User: How can a small helical binder grip a site where exposed nonpolar surface is hemmed in by charged side chains? The target is a GGDEF domain-containing protein from an unclassified Colwellia, and the binder is a 69-residue minibinder.

Target: MTEKVKIQQQLSKLATHDDLTKLPNRTLLHELIIQSSLNSQRSQRSPTILLLDVNSFKRINDTYGRNAEDEVICEIAKRLSKTLYPKDVIARINGAEFCILVELSDPKYGAIAVARKILSCFEAAYTPDKQQLMVTASIGKHDTLKVQMPLKSYYEKPRQQFLILKHKKRMSISFSNNV

Starting binder: PSLESSIVAARELIEILRGIARKHPRFAPTARRHARRLQRLIDAGDRDGLDRAIDATWDFFEEVYDAER

Model: It has to cover that surface while finding partners for the charges. The binder's first and third helices meet a target helix running through Tyr109, Ile112, Ala113, Arg116 and Lys117, while its tail lies by the target's Tyr85 and Asp88. All structures here, and all judgments of whether an edit helps binding, are computed rather than measured.

User: What does Phe61Ile/Tyr65Phe/Glu68Met do to the binder?

Model: Predicted affinity decreases. In these three third-helix positions, Ile61 loses the packing against target Tyr109 and Ile112, Phe65 leaves target Tyr85 and Lys117, and Met68 cannot keep glutamate's hydrogen bonds to target Ser105 and Tyr109. The binder shifts, and no single edit can be blamed. The starting design remains the parent, the best design so far.

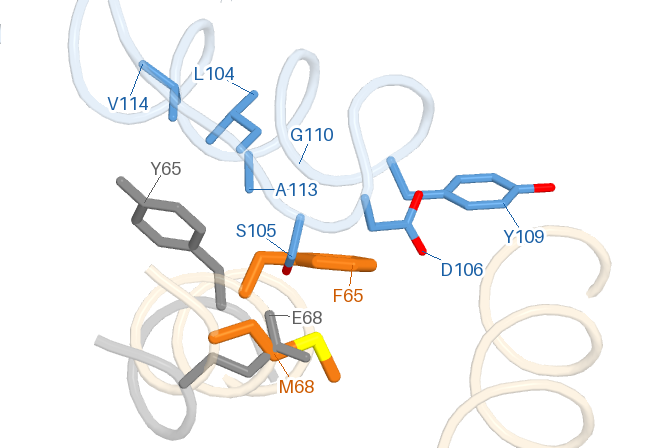
Tyr65Phe and Glu68Met are shown near target Ser105, Tyr109 and Ala113, with old side chains gray, new ones orange and target residues blue. Each close-up shows one of several predicted models, with close polar atoms joined by dashes; the text counts only contacts that most of the models share.

User: And Ala9Glu/Trp58Leu?

Model: The calculation favors it, and it becomes the parent. Position 9, in the first helix, makes no lasting contact before or after. In the third helix, Leu58 keeps tryptophan's contact with target Arg116 but gives up Ile112 and Met171. These contacts don't explain the gain.

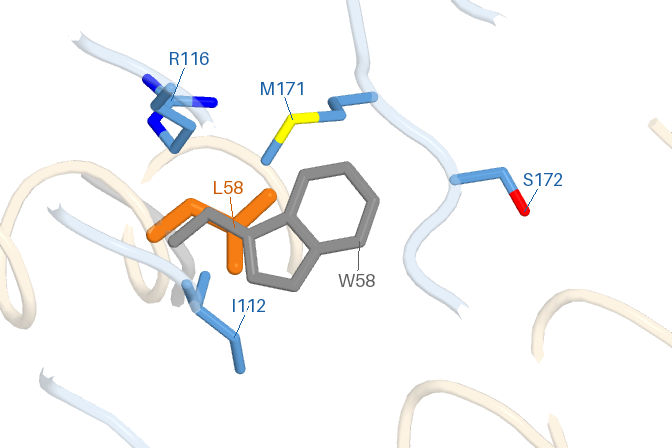
Trp58Leu is shown with target Ile112, Arg116 and Met171.

User: What about Ile16Ala/Phe61Leu/Val64Ala?

Model: Predicted affinity decreases sharply. Ala16 no longer reaches target Lys108, Leu61 loses target Ile112, and Ala64 lets go of target Tyr109. As the binder shifts, its Ile20 and His24 also lose Tyr109. Shrinking three side chains together probably undoes the nonpolar cradle around that ring.

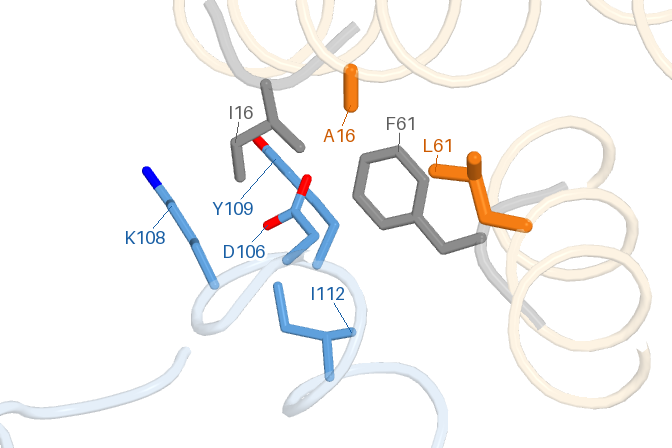
Ile16Ala and Phe61Leu are shown with target Lys108, Tyr109 and Ile112.

User: How does Arg69Glu fare?

Model: It is strongly disfavored by the calculation, and no reliable bound arrangement emerges. The parent's terminal arginine rests on target Tyr85 and forms a salt bridge with target Asp88. Glutamate would plausibly turn that attraction into repulsion, despite target Arg45 nearby.

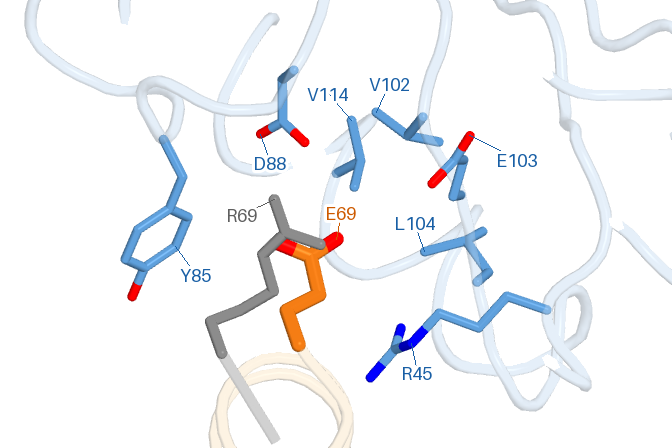
Arg69Glu is overlaid on the parent's pose near target Arg45, Tyr85 and Asp88.

User: What happens with Asp51Asn/Tyr65Phe?

Model: There is a large decrease in predicted affinity. Asn51, in the third helix, gains a hydrogen bond to target Arg170. Phe65 keeps most of tyrosine's packing and adds target Gly110, but loses target Tyr85. The missing hydroxyl may matter, though neither edit is isolated and the contacts hardly account for so large a drop.

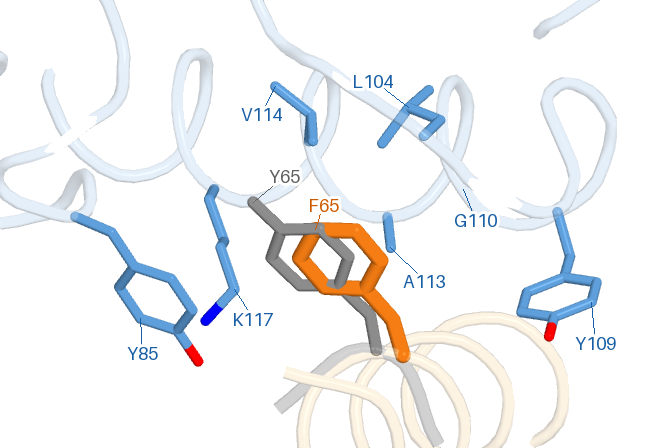
Tyr65Phe is shown among target Tyr85, Leu104, Ala113, Val114 and Lys117.

User: And Glu9Phe/Tyr65Asn/Arg69Asp?

Model: The calculation strongly disfavors this variant and cannot place it with confidence. Glu9 has no stable contact to lose, but the other edits remove a well-packed ring and put an acid where arginine pairs with target Asp88. The latter echoes Arg69Glu, though all three edits may contribute.

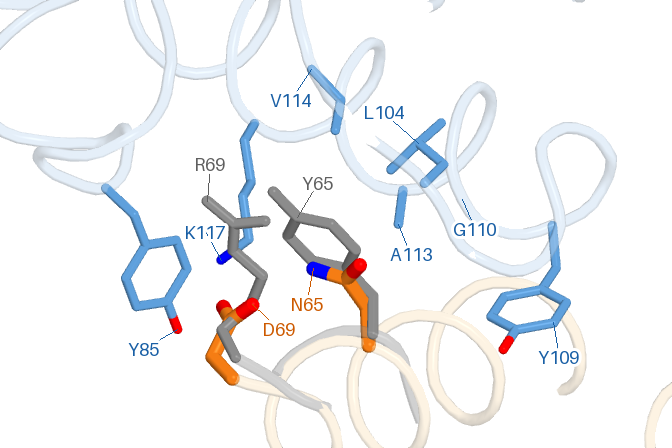
Tyr65Asn and Arg69Asp are overlaid on the parent's pose near target Tyr85, Leu104 and Lys117.

User: What does Ser5Glu do?

Model: Predicted affinity is essentially unchanged, so the parent stays. Serine makes no steady contact from this early point in the first helix, and glutamate only grazes target His167. The position appears peripheral.

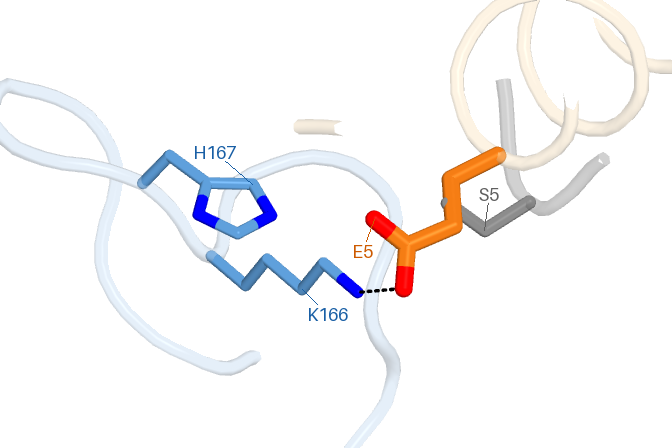
Ser5Glu is shown near target Lys166 and His167.

User: How about Phe61Met?

Model: Predicted affinity decreases. Methionine still touches target Tyr109 and Ile112, but binder Ile16 loses target Lys108. A flat, rigid ring may fill this space and support its neighbors better than a flexible chain.

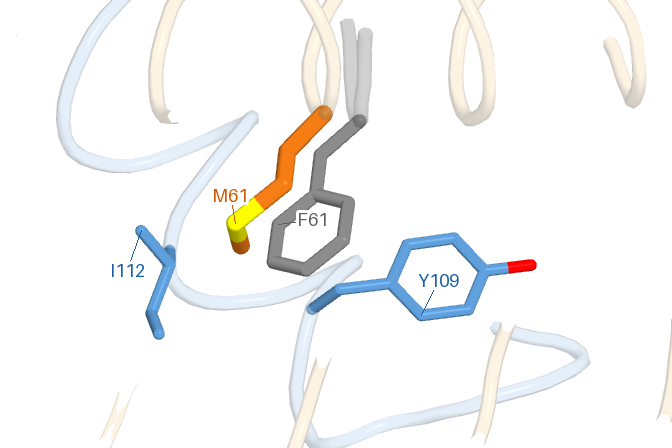
Phe61Met is shown against target Tyr109 and Ile112.

User: What comes of Tyr65Ala/Glu68Gln/Arg69Gln?

Model: It is heavily disfavored by the calculation. Ala65 touches only target Tyr109, abandoning the patch from Tyr85 to Lys117. Gln68 trades hydrogen bonds with target Ser105 and Tyr109 for a backbone hydrogen bond with target Arg45. Gln69 keeps target Tyr85 and bonds to Lys87, but loses the Asp88 salt bridge. The new contacts apparently cannot offset the combined losses.

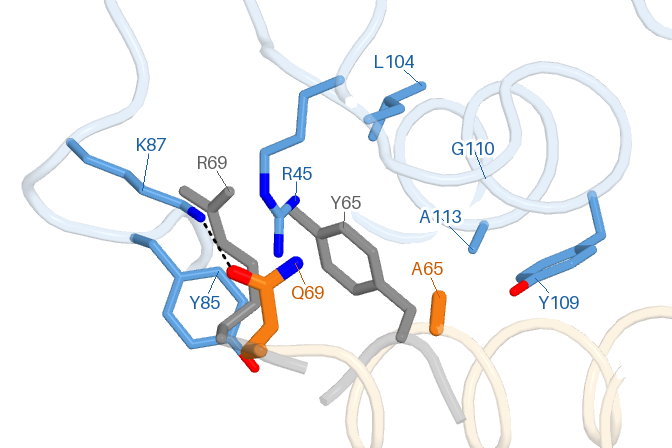
Tyr65Ala and Arg69Gln are shown with target Tyr85, Lys87, Leu104 and Tyr109.

User: And Ile16Met?

Model: Predicted affinity holds about level, and the edit is not kept. Methionine preserves isoleucine's packing on target Lys108 and Tyr109 and also reaches Ile112. Either sizeable nonpolar side chain seems to serve here.

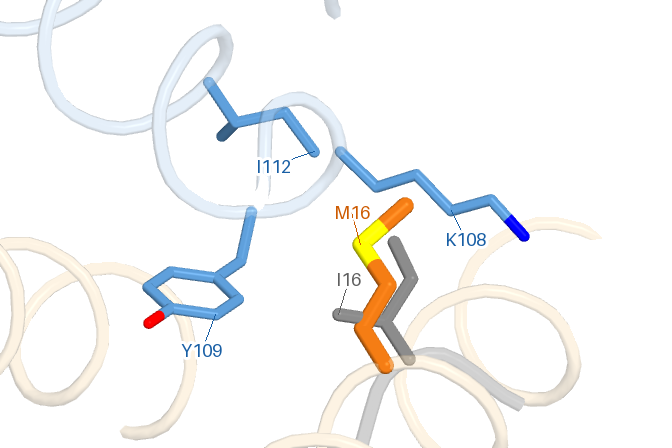
Ile16Met is shown with target Lys108, Tyr109 and Ile112.

User: What about Glu62Asp?

Model: Predicted affinity increases, making this the new parent. The shorter acid in the third helix keeps its packing and salt bridge with target Arg116, while losing target Ala113. Binder Pro1 also gains contact with target Arg170. Aspartate may hold the charge pair with less flexibility to surrender on binding.

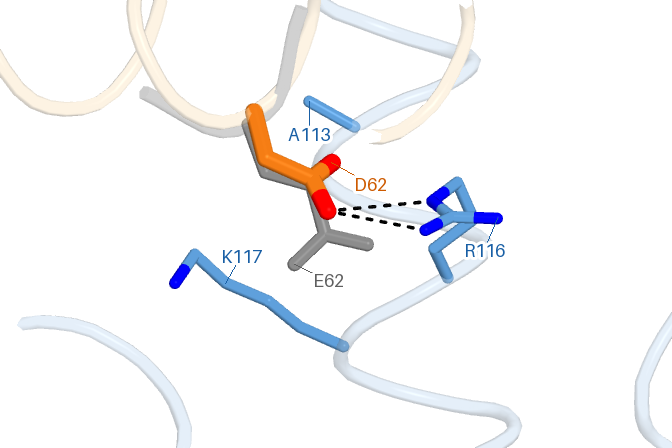
Glu62Asp is shown with target Ala113, Arg116 and Lys117.

User: How does Glu9Asn/Asp62Arg/Glu68Leu compare?

Model: Predicted affinity decreases steeply, with no trustworthy pose. In this parent, Glu9 pairs with target Arg170, Asp62 pairs with target Arg116, and Glu68 hydrogen-bonds to target Ser105 and Tyr109. All three acids disappear, and Arg62 would face a like charge, so there are several plausible causes.

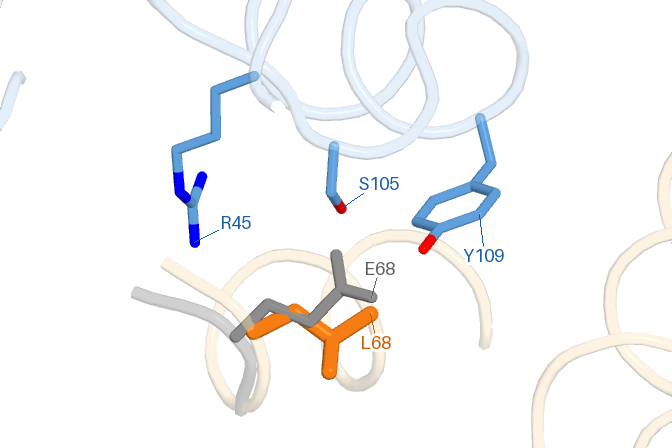
Glu68Leu is overlaid on the parent's pose near target Arg45, Ser105 and Tyr109.

User: And Leu58Met/Glu68Asp/Arg69Lys?

Model: The calculation disfavors it. Met58 keeps target Arg116 but loses Ile173. Asp68 retains target Ser105 and gains a salt bridge with Arg45, but no longer reaches Tyr109. Lys69 still pairs with target Asp88, without arginine's hydrogen bond to the Glu103 backbone. Every charge is conserved, which suggests that reach and shape matter too.

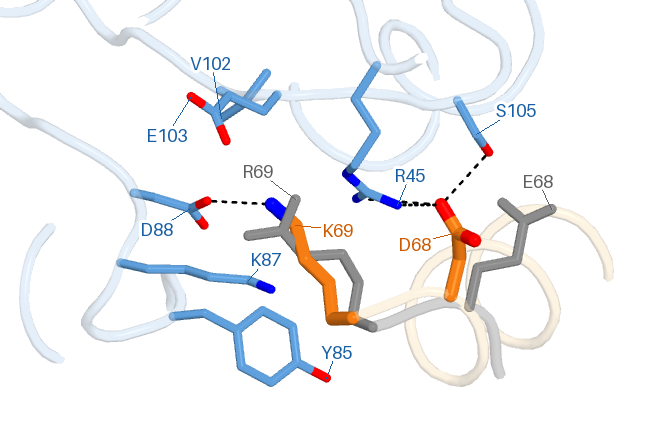
Arg69Lys and Glu68Asp are shown with target Arg45, Asp88, Glu103 and Ser105.

User: What does Tyr65Asn do by itself?

Model: It brings a decrease in predicted affinity. Tyrosine spans target Tyr85, Leu104, Ala113, Val114 and Lys117, whereas asparagine touches only Gly110 and Ala113. A small polar side chain probably leaves this largely nonpolar patch poorly covered.

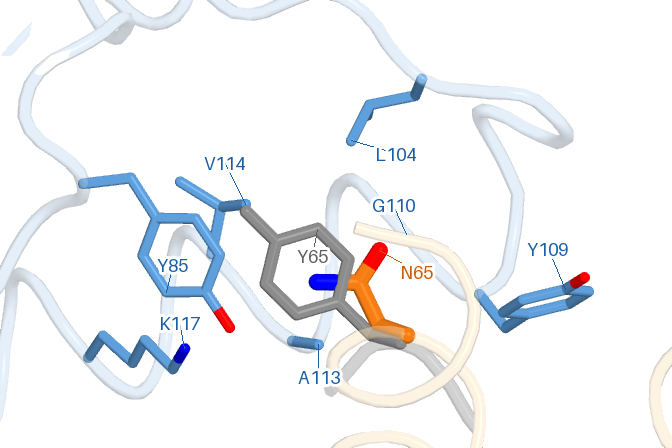
Tyr65Asn is shown among target Tyr85, Leu104, Gly110, Ala113 and Val114.

User: What about Asp51Gly/Leu58Tyr/Arg69Asn?

Model: This variant is favored by the calculation and becomes the parent. Tyr58 packs on target Ile112 and Arg116, where leucine touches Arg116 and Ile173. Gly51 gives up a salt bridge with target Arg170, as does binder Glu9. Asn69 keeps target Tyr85 and loses the bonds to Asp88 and Glu103, but also removes a positive charge near target Arg45 and Lys87. Better packing or less repulsion could explain the gain, though no edit can be credited separately.

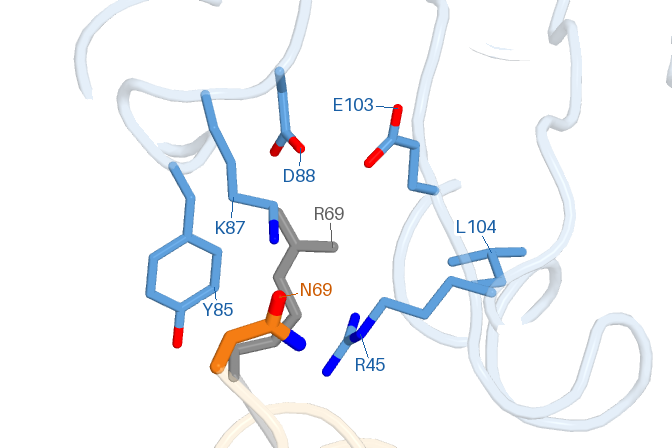
Arg69Asn is shown with target Arg45, Tyr85, Lys87 and Asp88.

User: And Ile20Asn/Val64Ile/Asp66Pro?

Model: A large decrease in predicted affinity follows, and the bound arrangement is uncertain. In the parent, Ile20 and Val64 pack on target Tyr109, while Asp66 hydrogen-bonds to target Tyr85 and pairs with Lys117. Asparagine makes a nonpolar contact polar, isoleucine adds bulk, and proline removes the acid and may distort the third helix. Their shares cannot be separated.

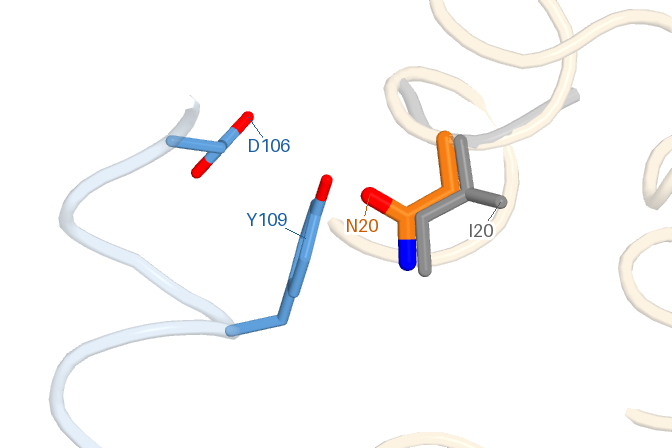
Ile20Asn is overlaid on the parent's pose near target Asp106 and Tyr109.

User: Which design comes out best overall?

Model: The one carrying Ala9Glu/Asp51Gly/Trp58Tyr/Glu62Asp/Arg69Asn relative to the start. Its predicted affinity is much higher, and its interface is modelled with confidence.

Final binder: PSLESSIVEARELIEILRGIARKHPRFAPTARRHARRLQRLIDAGDRDGLGRAIDATYDFFDEVYDAEN

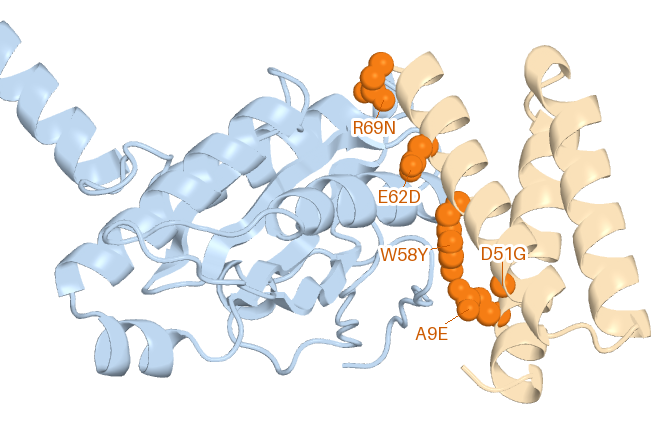
The final complex shows the target in pale blue, the binder in pale orange and side chains that differ from the start as orange spheres.

User: So what does this target want from a binder?

Model: The predictions favor enclosing target Tyr109 with the binder's nonpolar Ile16, Ile20, Phe61 and Val64, with hydrogen bonds from His24 and Glu68. Methionine is tolerated at 16 but disfavored at 61. Binder Tyr65 covers the patch around target Leu104 and Val114, and every variant replacing it fares worse. Tyr58 covers target Ile112 and Arg116, though its own contribution is not isolated.

Around that core, the best design pairs binder Asp59 and Asp62 with target Arg116, Asp66 with Lys117, and Lys23 with Asp106. Aspartate is favored over glutamate at 62, and neutral asparagine can serve at 69. The predictions argue against an acid at 69 or a smaller side chain at 65. With less certainty, because the edits come in groups, they also argue against thinning the packing around target Tyr109, replacing binder Glu68, or putting a positive charge at 62 or proline at 66.